# A nanobody against glycine cleavage system H protein

The nanobody covers a patch of a bacterial glycine cleavage system H protein made of short helical segments near the C-terminus, neighboring strands and the loops beside them.

Target sequence: MSENQYYYTTSHECFSLEGQTATVSITEYAVDQLGEITFVQLPEVGRELSKGESFGEIESVKTVSELYAPVSGKVVAINSELDAQPELVNDDSLKLGWMLKIELSQPDEVSQCMDQAAYQEYLDGLS

Starting nanobody: EVQLVESGGGLVQAGGSLRLSCAASGSTFSRAVVGWYRQAPGKQRVVVASILPNGATFYSNSVKGRFTISRDNAKNTVYLQMNSLKPEDTAVYYCWLGLNYRRDYWGQGTQVTVSS

Computed backbone of the complex, before any changes:
Amino acid sequence: MSENQYYYTTSHECFSLEGQTATVSITEYAVDQLGEITFVQLPEVGRELSKGESFGEIESVKTVSELYAPVSGKVVAINSELDAQPELVNDDSLKLGWMLKIELSQPDEVSQCMDQAAYQEYLDGLS
Amino acid sequence: EVQLVESGGGLVQAGGSLRLSCAASGSTFSRAVVGWYRQAPGKQRVVVASILPNGATFYSNSVKGRFTISRDNAKNTVYLQMNSLKPEDTAVYYCWLGLNYRRDYWGQGTQVTVSS
């Protein structure tokens, strides 16, 4: 349902919340900058992440970039389909291309992230 | 642009209850993360409870099961129901509102003192 609020970081990760769990993806802008995705490296379930910590890597035909945790918490799920089908990130970065789920440990960090309007203003300033 | 006003603090015996209220000015309350922090003498301000815009609640381990946070978006108010109070709950309690991208607002604090 499109009623979920998305939150964004300046490194182009984003997440939606269901209860105390964040589902993390990269933004459509990030996908457009990367191009065709060829590999996604994700952490193990159970890993504790701090906001801003690298959790993995994403590789495209153009470049390799690190993926950063948008919020602190424990990894409770990963999208294992991205091992065989990294192109799901290109197809639908927010839904089919979801990367991991984090059970939040520091909910006040959500207020440090941008909403969609603030993220759009941030993107406008990059050009 | 946002002002926060706490009320409901005071002196209470151990085992007693208090209800803190925090009224926020402005129209952004419903989109904010809101919560309560406390600061005991000589210590850092630490989180007690938070409630997200989606209604999810979080509690520090020291208050879990005893405190309940809630919000009333129609009244721009966040509440903290504090039951089974202990002397170690003695602190200044601060209302906090976090808007997107590091726009944090703090109340002036209300003293809670729990006597043994």
């Amino acid at each position: 349902m499109s009623e979920n609020q998305y939150y964004y970081t300046t490194s182009h990760e984003c997440f939606s919340l269901e209860g105390q769990t964040a589902t993390v993806s990269i933004t459509e802008y990030a996908v457009d900058q990367l191009g065709e995705i060829t590999f996604v490296q994700l952490p193990e379930v159970g890993r504790e992440l701090s906001k801003g910590e690298s959790f993995g890597e994403i590789e495209s035909v153009k470049t390799v970039s690190e993926l950063y945790a948008p919020v602190s918490g424990k990894v409770v799920a990963i999208n294992s389909e991205l091992d065989a089908q990294p192109e799901l990130v290109n197809d639908d970065s927010l839904k089919l291309g979801w990367m991991l789920k984090i059970e939040l440990s520091q909910p006040d960090e959500v207020s440090q992230c941008m909403d969609q309007a603030a993220y759009q203003e941030y993107l406008d300033g990059l050009s | 642009e946002v002002q926060l006003v706490e009320s409901g603090g005071g002196l209470v015996q151990a085992g007693g209850s208090l209800r803190l209220s925090c009224a926020a000015s402005g129209s952004t309350f419903s989109r904010a993360v809101v919560g309560w922090y406390r600061q005991a003498p000589g210590k850092q301000r630490v989180v007690v409870a938070s409630i997200l815009p989606n209604g999810a609640t979080f509690y520090s381990n020291s208050v879990k099961g005893r405190f309940t946070i809630s919000r009333d978006n129609a009244k721009n108010t966040v509440y903290l129901q504090m039951n089974s109070l202990k002397p170690e709950d003695t602190a200044v309690y601060y209302c906090w509102l976090g808007l997107n991208y590091r726009r944090d607002y703090w109340g002036q604090g209300t003293q809670v003192t729990v006597s043994s």

Numbering is sequential along each chain, with no antibody scheme applied. The structures and binding effects described here may be plausible, but all are computed, not measured. Each design alters the nanobody and is compared with the best so far, the incumbent.

## 1. Y101N

Problem: What happens when the CDR3 tyrosine becomes a smaller asparagine, Y101N?

Solution: The design ranks higher and becomes the incumbent. Y101 packs on target M114 and makes backbone-to-backbone hydrogen bonds with target S111 and C113. Of these, N101 keeps the S111 bond, which needs no particular side chain. The contacts do not explain the gain.

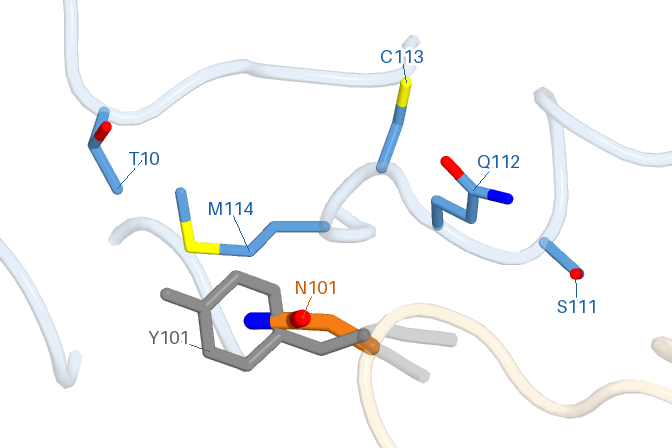
Y101N near target S111, C113 and M114, with the old side chain gray, the new one orange and target residues blue. Throughout, dashed lines are the polar contacts of just the one model drawn; the text follows the consensus of the predictions, so the two can differ.

## 2. S50T

Problem: Does adding a methyl group in CDR2, S50T, make a difference?

Solution: The substitution is predicted to improve binding and is kept. Serine and threonine both hydrogen-bond to target D108, but threonine also rests against target P107. The methyl probably supplies nonpolar contact while the hydroxyl continues to serve the carboxylate.

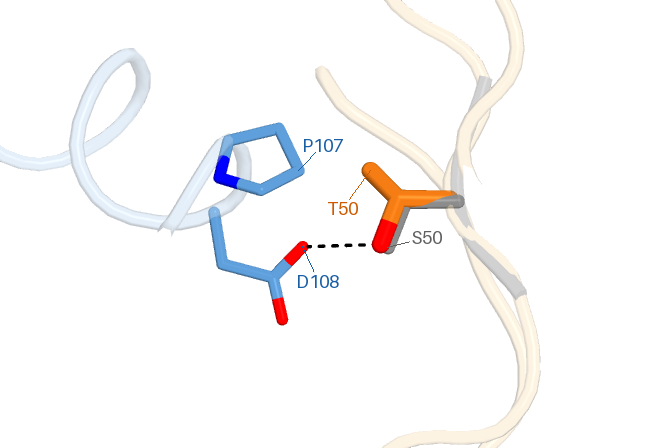
S50T beside target P107 and D108.

## 3. L99N and R102G

Problem: How does CDR3 respond to L99N and R102G together?

Solution: The pair outperforms the incumbent in silico, and both are carried forward. Position 99 only grazes target S111 before and after, and position 102 has no steady contact either way. Binder N100, however, gains packing and a backbone hydrogen bond with S111, while losses include binder Y37's bond to target D108 and W96's packing on S111. The loop may settle differently, though neither substitution can be credited alone.

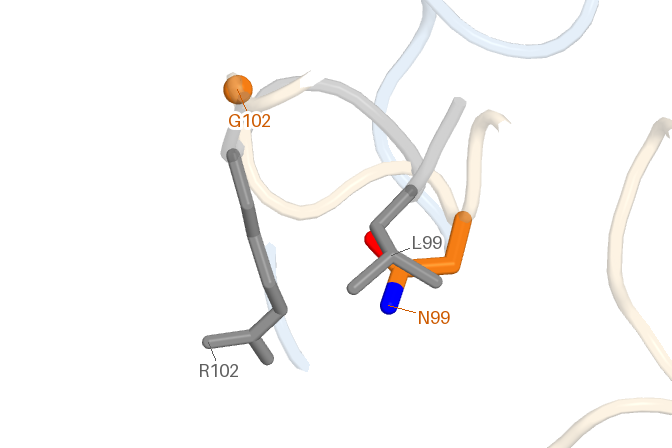
L99N and R102G, with no target residue close enough to be drawn.

## 4. F58L

Problem: What follows from exchanging an aromatic CDR2 side chain for an aliphatic one, F58L?

Solution: The design ranks far lower and is dropped. F58 lies against target Q20, L104 and P107, whereas the leucine variant yields no reliable binding geometry. Hydrophobicity alone seems insufficient, and the broad, flat ring may be what fits.

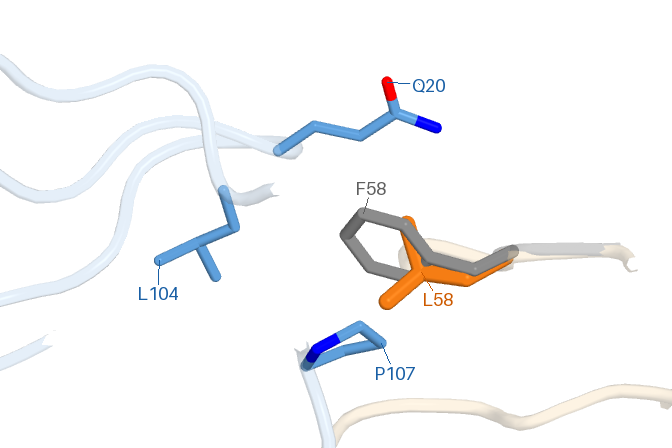
F58L laid onto the earlier design's pose, with target Q20, L104 and P107.

## 5. P53Y

Problem: How does tyrosine fare in place of the CDR2 proline, P53Y?

Solution: It is strongly disfavored by the calculation, so proline stays. P53 just brushes target Y7. Tyrosine packs on target Q5, Y7 and L17, but neighboring binder L52 loses target V110. The added contact may come at the cost of the loop shape that proline supports.

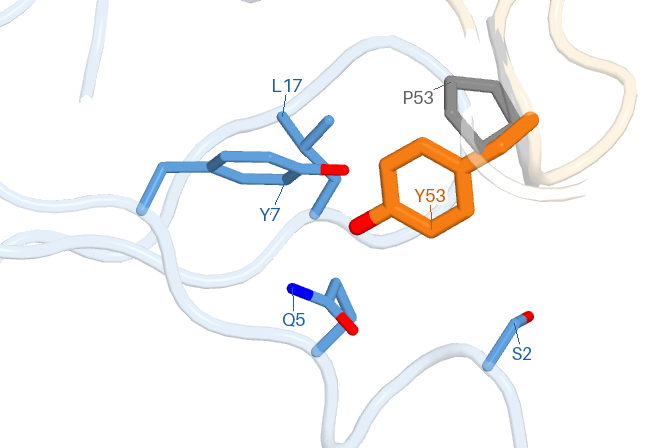
P53Y with target S2, Q5, Y7 and L17.

## 6. D104T

Problem: What does removing a negative charge from CDR3, D104T, do?

Solution: It is predicted to be beneficial and joins the incumbent. The aspartate skims target S111, and the threonine has no lasting contact. Elsewhere, binder Y37 and T50 pick up hydrogen bonds to target D108, and Y37 also packs on it. The effect looks indirect, perhaps reflecting less repulsion from an acidic target.

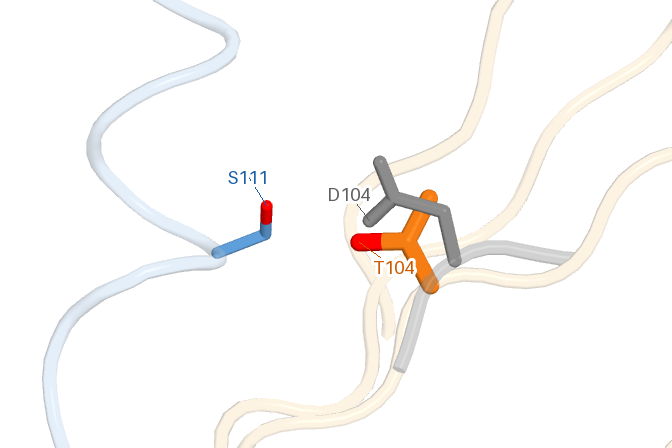
D104T near target S111.

## 7. N100G

Problem: What is the effect of removing a CDR3 side chain with N100G?

Solution: The design underperforms heavily in silico and is set aside. N100 nestles against target Y7, S111, M114 and D115 and hydrogen-bonds to the backbone of V110 and C113. Glycine makes only a backbone bond with D115. Binder T104 gains a bond to S111, but V33, T50 and L52 each lose a contact. The asparagine probably anchors the loop, its amide suiting exposed target backbone.

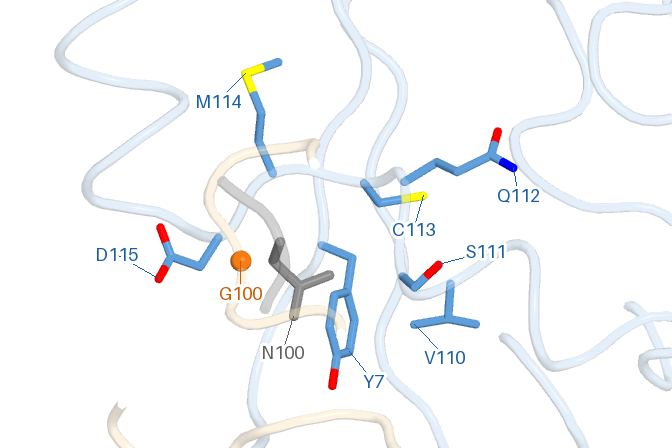
N100G among target Y7 and residues V110 through D115.

## 8. F58K

Problem: How does a flexible, positively charged side chain do in CDR2, as F58K?

Solution: It is predicted to impair binding severely, and phenylalanine remains. Lysine touches target S105 and P107 but gives up Q20 and L104. Binder R31 gains a hydrogen bond to target Q5, while Y37's packing on D108, T50's bond to it and N100's packing on S111 disappear. A slender chain apparently cannot replace the ring's surface.

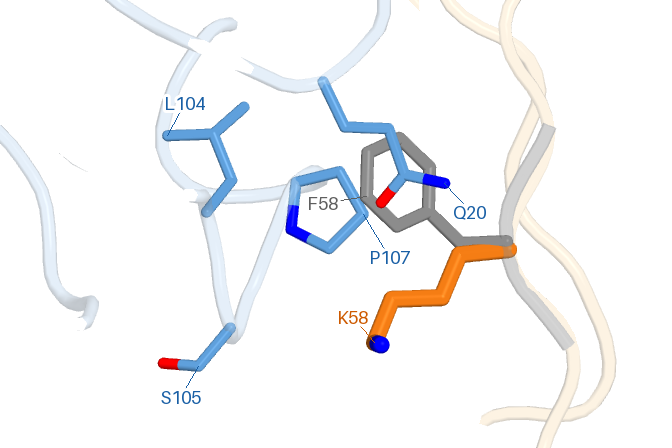
F58K with target Q20, L104, S105 and P107.

## 9. P53V

Problem: What about valine, close to proline in size, as P53V in CDR2?

Solution: The incumbent stays, since this design ranks far lower. Both residues merely graze target Y7, so contacts do not account for the drop. With large and small replacements both disfavored, proline's restraint on the backbone is the likelier explanation.

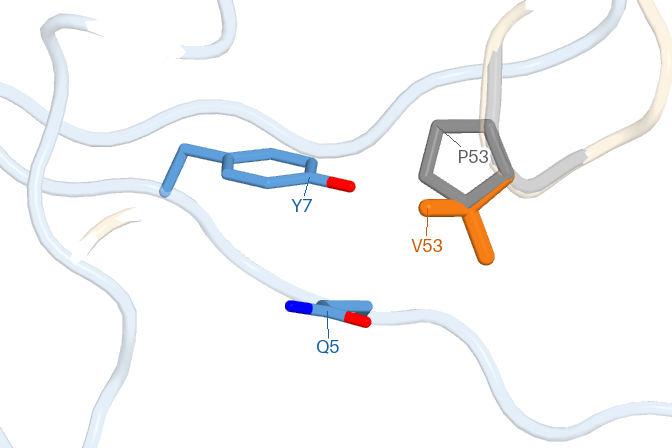
P53V near target Q5 and Y7.

## 10. F58E

Problem: How does an acidic side chain fare in CDR2, as F58E?

Solution: The calculation strongly disfavors it, and it is discarded. The ring's packing on target Q20, L104 and P107 gives way to a complex that cannot be placed with confidence. Glutamate lacks an aromatic face, and burying its charge against leucine and proline would probably be costly.

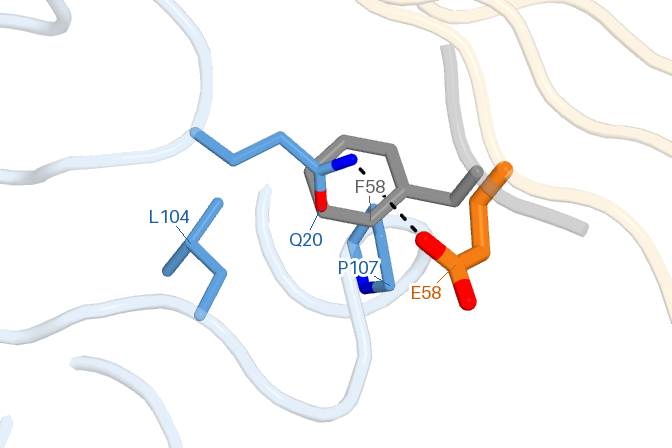
F58E with target Q20, L104 and P107.

## 11. T50S and N101Y

Problem: What happens when T50S in CDR2 and N101Y in CDR3 restore two starting residues?

Solution: Together they rank far lower, and neither is kept. Serine holds the hydrogen bond to target D108 but loses P107. Y101 reaches target A117 and A118, where N101 has no steady contact, while binder Y37 stops packing on D108 and N100 on S111. This design alone cannot divide the loss between the substitutions.

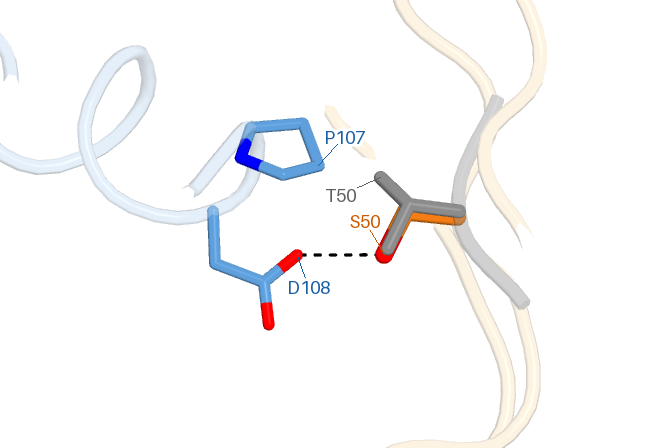
T50S, one of the two substitutions, beside target P107 and D108.

## 12. T50S

Problem: What does T50S do by itself?

Solution: It is predicted to be deleterious, so threonine stays. The bond to target D108 survives, but packing on P107 goes, as does binder Y37's packing on D108. This supports the value of the methyl group. The drop is smaller than in design 11, suggesting that N101Y carries its own cost.

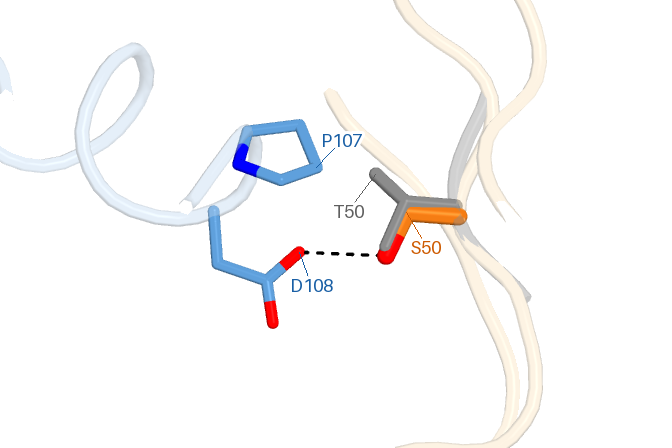
T50S alone, beside target P107 and D108.

## 13. F58R

Problem: How does arginine, with its flat, charged tip, behave in CDR2 as F58R?

Solution: It underperforms by a wide margin in silico and is not adopted. No dependable pose emerges to replace phenylalanine's fit against target Q20, L104 and P107. Aliphatic, acidic and basic replacements all rank far lower, which points to a need for a flat, nonpolar ring.

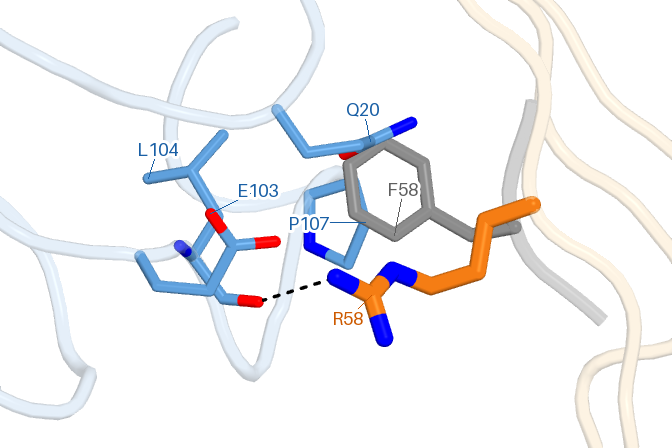
F58R with target Q20, E103, L104 and P107.

## 14. R31K

Problem: Does exchanging one positive residue for another in CDR1, R31K, matter?

Solution: The substitution is predicted to be neutral, and the incumbent is retained. R31 forms a salt bridge with target D115 in the starting design, but in the incumbent it only brushes target Q5. Lysine makes no steady contact, so there seems little to lose.

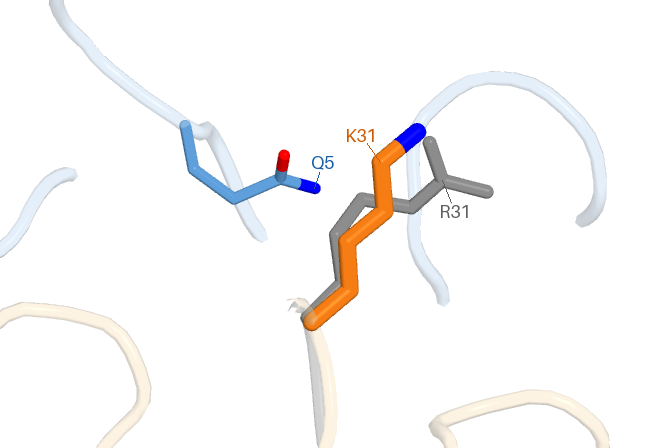
R31K near target Q5.

## 15. L52F

Problem: What comes of enlarging a hydrophobic CDR2 side chain with L52F?

Solution: The design is heavily disfavored by the calculation, and leucine stays. L52 packs on target P107 and V110, whereas phenylalanine keeps only P107 and the nanobody shifts. Binder Y37 gains a hydrogen bond to target Q106, but V33 loses V110 and T50 loses both P107 and D108. The ring is probably too bulky for this spot.

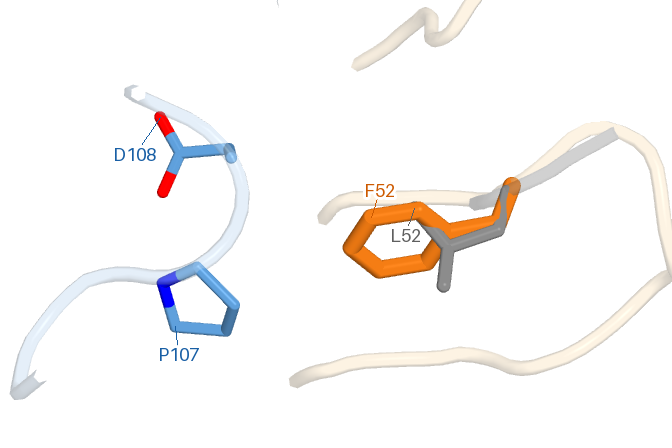
L52F with target P107 and D108, the old binder laid onto the new pose.

## What this target wants

The best overall is design 6, which carries S50T, L99N, Y101N, R102G and D104T. It ranks far higher than the start, and its interface is predicted with confidence.

Final nanobody: EVQLVESGGGLVQAGGSLRLSCAASGSTFSRAVVGWYRQAPGKQRVVVATILPNGATFYSNSVKGRFTISRDNAKNTVYLQMNSLKPEDTAVYYCWLGNNNGRTYWGQGTQVTVSS

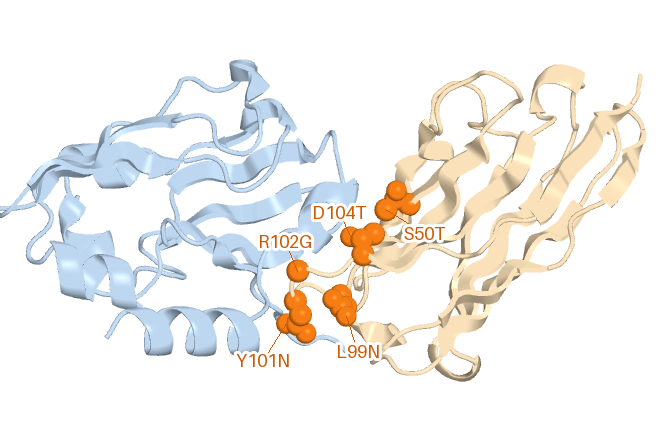
The final complex, with the target pale blue, the binder pale orange and side chains that differ from the start as orange spheres.

The predictions favor nonpolar packing around target P107 and V110, flanked by hydrogen bonds. In CDR2, that means an aromatic F58 across target Q20, L104 and P107, a moderately sized L52, and T50, with a methyl for P107 and a hydroxyl for D108. In CDR3, they favor N100, whose small amide side chain suits the target backbone at V110 and C113.

Other binder contacts are present but untested by substitution: Y37 and W96 on target D108, V33 on V110 and S111, N54 and A56 at G19, and the backbone of T57 at Q20.

The predictions argue against charged or aliphatic residues at binder position 58, extra bulk at 52, glycine at 100 and replacing P53. They also prefer asparagine to tyrosine at 101 and threonine to aspartate at 104, where the favored residues need not touch the target at all.